# A minibinder against a Bacillales DNA-binding protein

The target was a DNA-binding protein from Bacillales, or possibly one domain of it: MANGTIIIPGMGDQTDADKISRALHDTWGIRSAEVALDRKEAVVAYDELAASMRDFQQAVLDLGFEIKTGDGESIESFHDWHLEDK

The starting design was an 87-residue minibinder: SNYNYYGGYILNLGLSVEEVAEILTDFSIENGKVDEKDEKLFYDAAKDFVEKYMKLRKRAGSDRPVDVEAVADWFIENVYSKVKAAQ

A model of the two together, with the target as the first chain:
């Protein structure tokens, strides 16, 4: 059993929160997902033998949201486009 | 079936939806989790589900091995049980 946090700055209302919750609960290995609209985050508990955090992160990305992880060493949406625009 | 000896890991590279669904079905029947008479019902439900998750795992770059028993148990508890109850 493992836990992880996904930070979702673009989660703007309850409709967004419901979409995110549904997508997380439909993902292989999920045990629970708590989506907090006021905190702009989702906390997942899951079976690490069946899934990884990248699976749940991808489920949220597939809805069109940008994400950050909650561990401080986040896998952010890559906006570093081009290091050198020449 | 194409899976690793260590508990029948399902590698997401090189396996089709049908192959993964067959692995889940054969494992579940061989280990007494699902009755043989329900094989087709189980396989059809597994195939629909696996298609979604192989696409997601490919997009995610999730190439870590998964444990066949962990996946089978999750699928049975969270998906198949509802399909079976609706019969």

The site on the target comprised a loop around Trp28, a second loop containing Leu49 and Ala50, and a largely polar helix face running from Arg54 to Asp62. Binder Phe49, Tyr53, Arg57, Val71 and Trp74 surrounded target Trp28, while binder Asp67 and Ala70 met the second loop. Along the binder's second helix, Leu56 and Ala60 rested on the target helix, and Arg57 and Arg59 formed salt bridges with target Asp55 and Asp62, respectively.

Every structure and every effect on binding described here was computed rather than measured.

## The helix face and the two target loops

The first design, L56F/D67E, was predicted to bind far worse than the start. Binder Leu56 had lain against target Asp55, Gln58 and Ala59, and binder Asp67 had shared a backbone hydrogen bond with target Leu49. Both replacements were larger, so crowding was plausible, but no reliable complex emerged to show it.

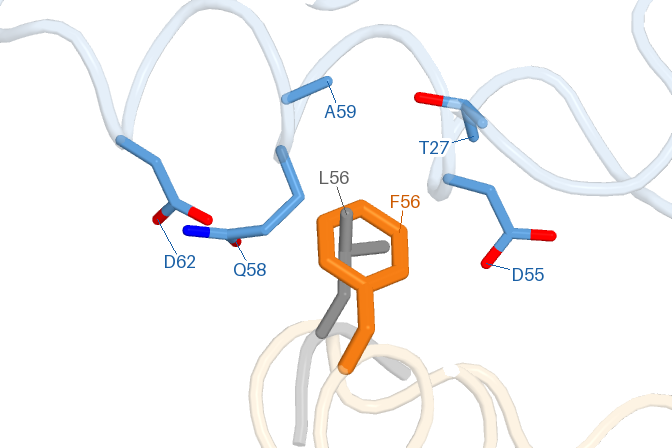
L56F with target Asp55, Gln58 and Ala59, showing the old side chain in gray, the new one in orange and the target residues in blue. Only one of the repeated predictions is pictured each time, with dashes for its possible hydrogen bonds; the discussion ignores those that don't recur across predictions.

F49I/A60V/W74Y came out far behind the start in the prediction and could not be placed with confidence. Binder Phe49 had touched target Trp28, and binder Ala60 had fitted against target Arg54 and Gln58. Binder Trp74 had covered target Thr27 through Ile30 and hydrogen-bonded to the Ile30 backbone. Tyrosine may have been unable to match the indole's shape and bonding geometry, although any of the mutations could have contributed.

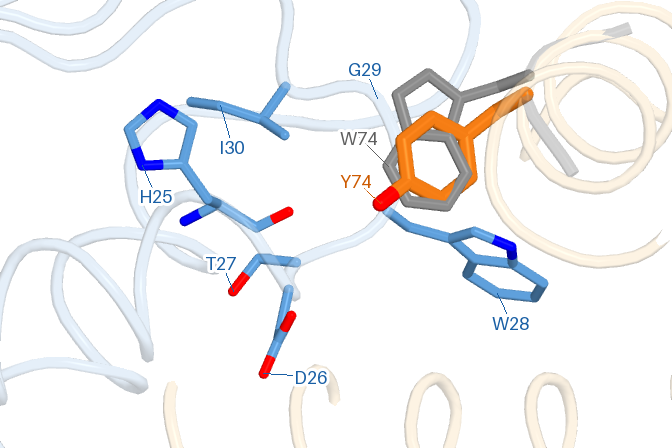
W74Y, overlaid on the earlier pose, with target His25 through Ile30.

F49N/L56F/V71R also scored far below the start, leaving the binding mode uncertain. Binder Phe49 and Val71 had given target Trp28 nonpolar neighbors, a role for which an amide and a charged side chain seemed poorly suited. The recurring L56F was another possible cause.

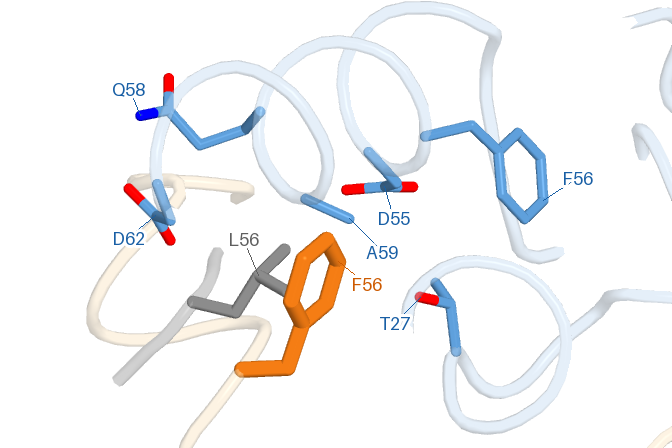
L56F with target Asp55, Phe56, Gln58 and Ala59.

A45S/Y53Q/R64K scored about level with the start and was not kept. Binder Gln53 preserved the tyrosine's contact with target Trp28 and added a hydrogen bond to its backbone. Binder Lys64 bonded to the backbone of target Glu48, whereas the arginine had only grazed target Ser52. Binder position 45 made no lasting contact, and Ala70 lost its packing against target Ala50. The added hydrogen bonds thus brought no net predicted gain.

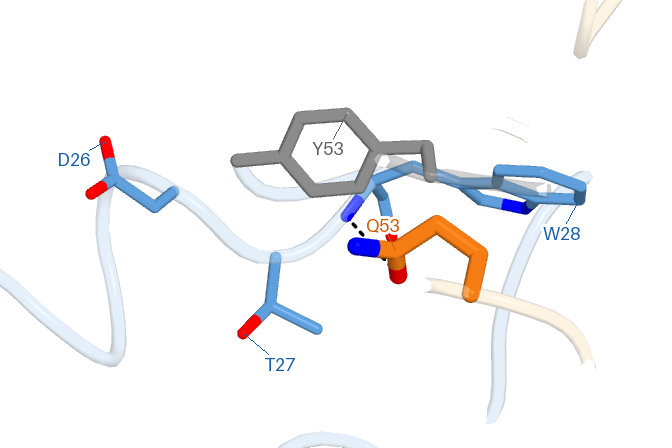
Y53Q with target Asp26, Thr27 and Trp28.

D48S/L56M was expected to reduce affinity. Neither residue at binder position 48 engaged the target steadily. Binder Met56 still lay on target Gln58 and Ala59 but exchanged Asp55 for Trp28, suggesting that a flexible, unbranched chain filled this space less well than leucine.

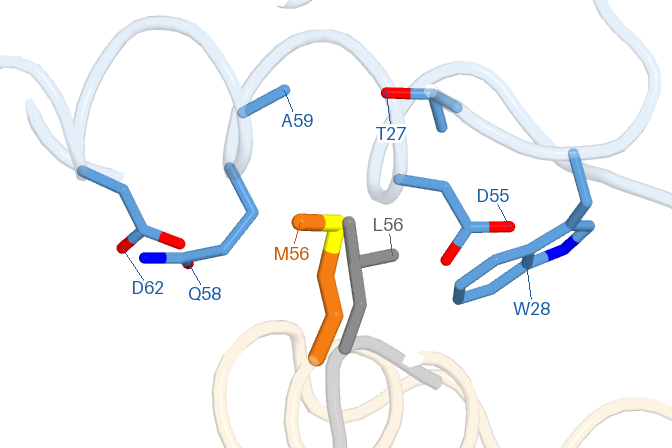
L56M with target Trp28, Asp55, Gln58 and Ala59.

Y53V/D67A was predicted to bind better and became the running best. Binder Val53 still reached target Trp28, so that contact did not require an aromatic ring. Binder Ala67 kept both the packing and the hydrogen bond with target Leu49, the latter involving only backbone atoms. Removing a carboxylate near the target's acidic Asp47 and Glu48 may have helped, but the two mutations were not separated.

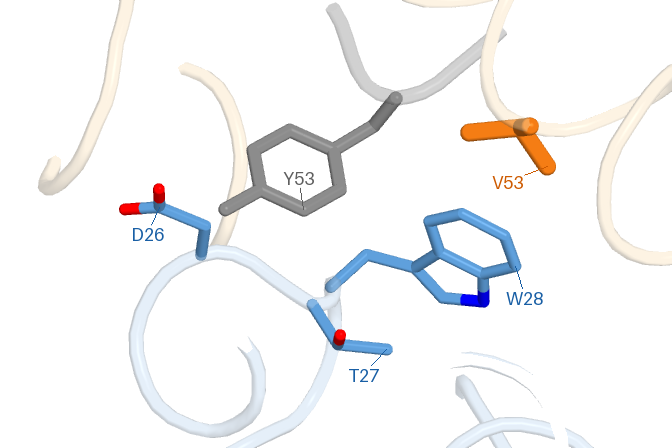
Y53V with target Asp26, Thr27 and Trp28.

## The binder's second helix and adjoining loop

On this new background, L56M/R59K fell far behind in the prediction. Binder Met56 again lacked the contact with target Asp55, while binder Lys59 retained arginine's packing on target Gln58 and salt bridge to Asp62. A backbone hydrogen bond to target Arg54 moved from binder Ala60 to Gly61, and binder Trp74 gained contact with target Asp26. These modest shifts did not explain so large a drop.

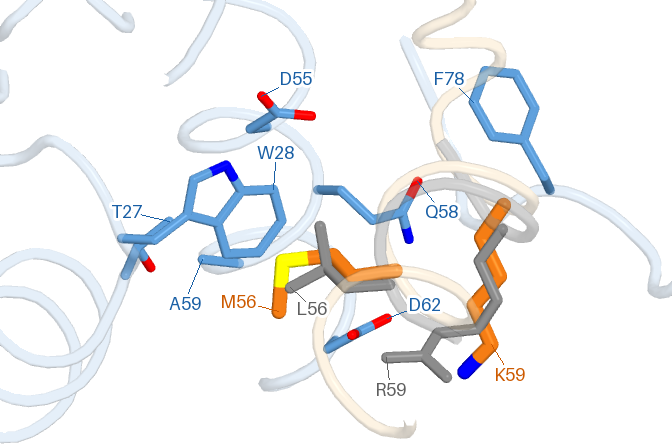
L56M/R59K with target Trp28, Asp55, Gln58 and Asp62.

R59K/A60S/R64K scored far below the running best. Both lysines preserved the contacts of the arginines they replaced. Binder Ser60 stayed against target Arg54 and Gln58, but traded the backbone hydrogen bond to Arg54 for a bond to target Asp55. Whether that exchange mattered was unclear.

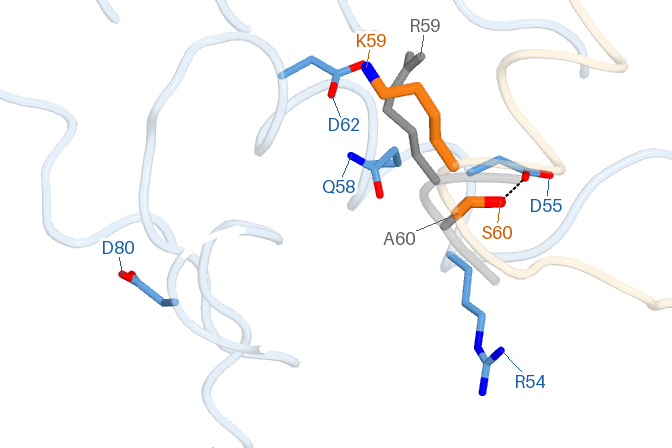
R59K/A60S with target Arg54, Asp55, Gln58 and Asp62.

N4F/A60S/R64K came out ahead in the prediction, and all three mutations were carried forward. Binder Lys64 bonded to the backbone of target Ala51 as well as Glu48. Binder Ser60 touched only target Gln58, binder Ser62 lost its bond to target Asp55, and binder position 4 remained without a stable contact. Because the preceding design shared A60S/R64K, the difference pointed to retaining Arg59, introducing Phe4, or both.

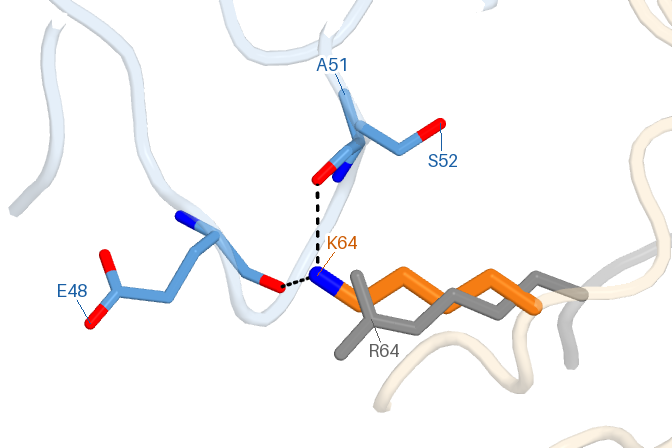
R64K with target Glu48, Ala51 and Ser52.

## Binder Trp74 and the target loops

A67K/W74H was predicted to bind far worse than the new running best and gave no dependable complex. Binder Ala67 had adjoined target Leu49, and binder Trp74 had spanned target Asp26 through Ile30. Histidine's smaller ring probably could not cover that stretch, though the long, charged lysine may also have interfered.

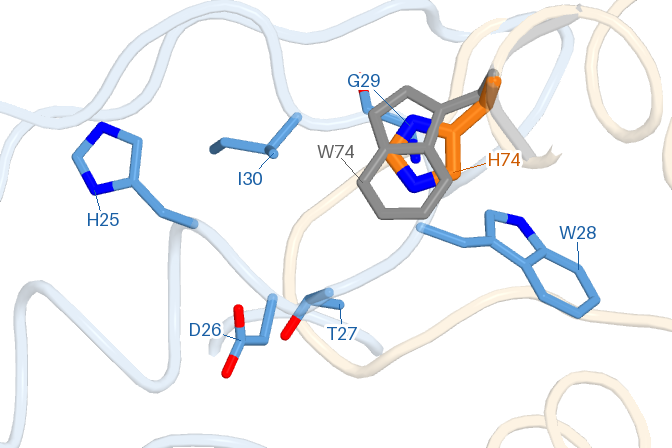
W74H, overlaid on the earlier pose, with target His25 through Ile30.

S62Q/V66A/W74R was expected to reduce affinity sharply, and its placement was unresolved. Binder Ser62 had only brushed the target, but Val66 had packed against target Ala50. Shortening that valine while replacing the broad indole of Trp74 with a flexible cation plausibly weakened packing on both target loops.

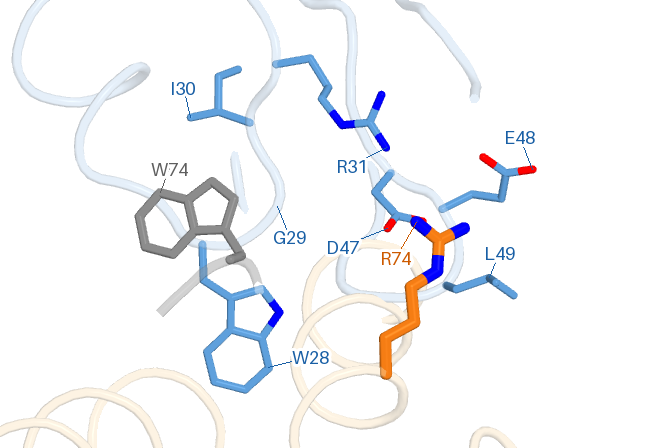
W74R, overlaid on the earlier pose, with target Trp28 through Arg31 and Asp47 through Leu49.

## Around target Gln58 and Asp62

G14K/R59K scored far below the running best, with no trustworthy arrangement of the two chains. Binder Gly14 had no regular target partner, whereas Arg59 had engaged target Gln58 and Asp62. Replacing a loop glycine could have strained the binder's fold, in addition to any cost of losing the arginine.

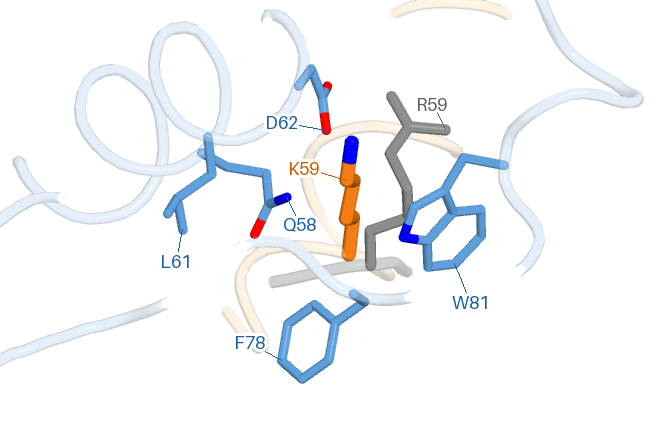
R59K, overlaid on the earlier pose, with target Gln58, Asp62 and Phe78.

S60W/V66F/A67M landed far behind in the prediction. The original binder residues had sat against target Gln58, Ala50 and Leu49, respectively. Three bulkier side chains may have held the surfaces apart, but the modelled complex was too uncertain to locate a clash.

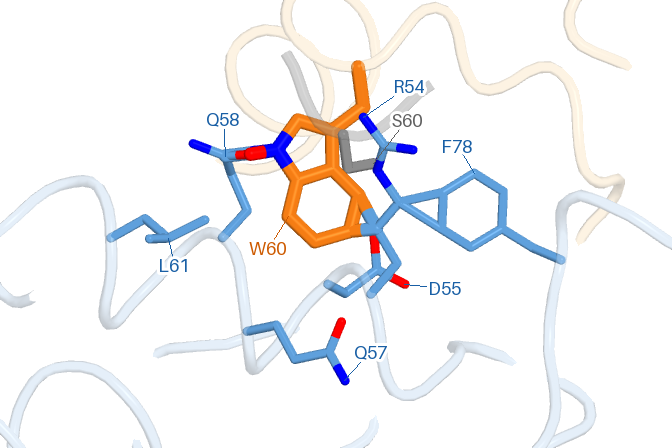
S60W with target Arg54, Gln58, Leu61 and Phe78.

V50L/K58A/R59K was predicted to bind much worse and yielded no convincing placement. Of the three binder residues, only Arg59 had consistently touched the target, at Gln58 and Asp62. That made its replacement a likely cause, without excluding effects within the binder.

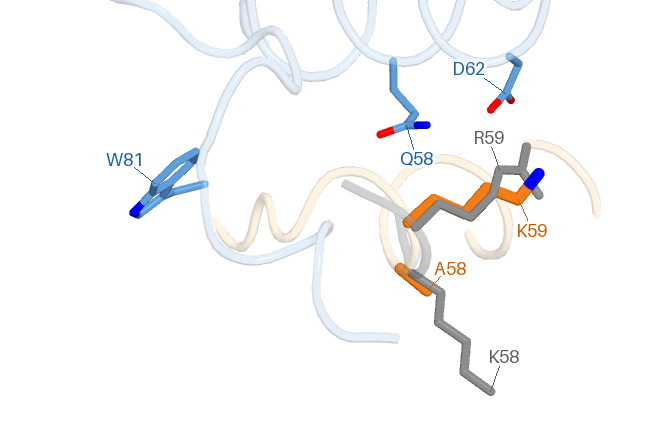
K58A/R59K with target Gln58, Asp62 and Trp81.

K33D/K58A was expected to enhance affinity and became the running best. Binder position 33 had no persistent contact before or after, and Ala58 only skimmed target Phe78. Neighboring binder Arg59, however, gained a hydrogen bond between its backbone and that of Phe78, while binder Lys64 lost its bond to target Ala51. The benefit may have been indirect and could not be assigned to either mutation.

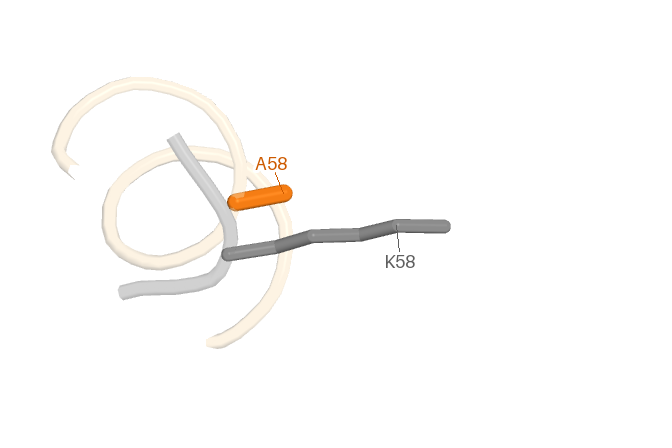
K58A, with no target residue near enough to be drawn.

L11N/R59K scored far below this running best. Binder Lys59 kept the salt bridge to target Asp62, the contact with Gln58 and the backbone bond to Phe78, but lacked arginine's packing against Asp62. Binder position 11 made no sustained target contact, although exchanging leucine for a polar residue might have disturbed the fold.

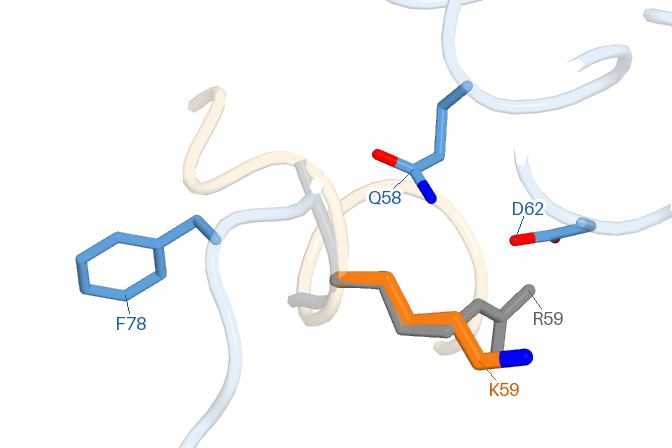
R59K with target Gln58, Asp62 and Phe78.

Y9F/K40D/R59K came out behind in the prediction. Binder positions 9 and 40 had no steady partners on the target in either form. Binder Lys59 again held the salt bridge but lost the packing on target Asp62, and here the bond to target Phe78 disappeared too.

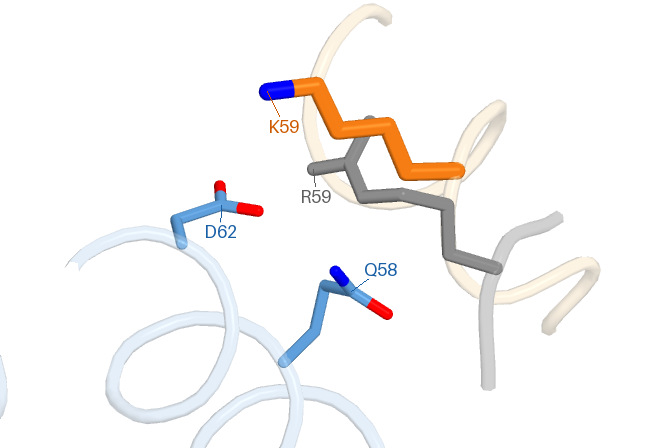
R59K with target Gln58 and Asp62.

L24I/R59K was predicted to bind far worse. Binder position 24 stayed out of the interface, and Lys59 kept the salt bridge to target Asp62 without the packing. New hydrogen bonds from binder Gly61 and Ser62 to target Arg54 and Ser52, respectively, did not compensate. R59K was never tested alone, but every design containing it fell behind, suggesting that arginine's flat guanidinium group offered more than charge.

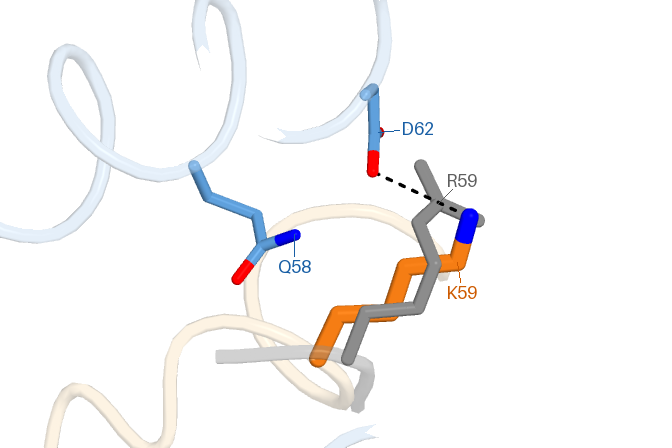
R59K beside target Gln58 and Asp62.

## The interface as a whole

The best design combined N4F/K33D/Y53V/K58A/A60S/R64K/D67A and was predicted to bind far better than the start, with a confidently modelled interface.

Its sequence was: SNYFYYGGYILNLGLSVEEVAEILTDFSIENGDVDEKDEKLFYDAAKDFVEKVMKLRARSGSDKPVAVEAVADWFIENVYSKVKAAQ

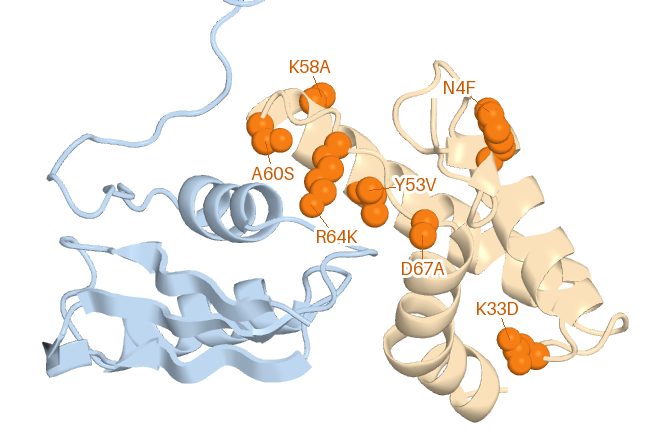
The final complex, with the target in pale blue, the binder in pale orange and side chains that differ from the start as orange spheres.

The predictions favored a largely nonpolar surround for target Trp28, supplied by binder Phe49, Val53, Leu56 and Trp74, with Trp74 also bonding to the backbone of target Ile30. Against the target helix, they favored leucine at binder position 56, a small residue at 60, and arginines at 57 and 59 to pair with target Asp55 and Asp62, although Arg57 was never varied. At target Leu49 and Ala50, the favored surface was compact and nonpolar, formed by binder Val66, Ala67, Ala70 and Val71 and including a backbone hydrogen bond from position 67.

The changes to avoid, as inferred from designs that each carried several mutations, were replacing binder Trp74, putting lysine at 59, using methionine or phenylalanine at 56, making 49 and 71 polar, and adding bulk at 60, 66 and 67. Overall, the predictions favored preserving close packing over simply adding hydrogen bonds.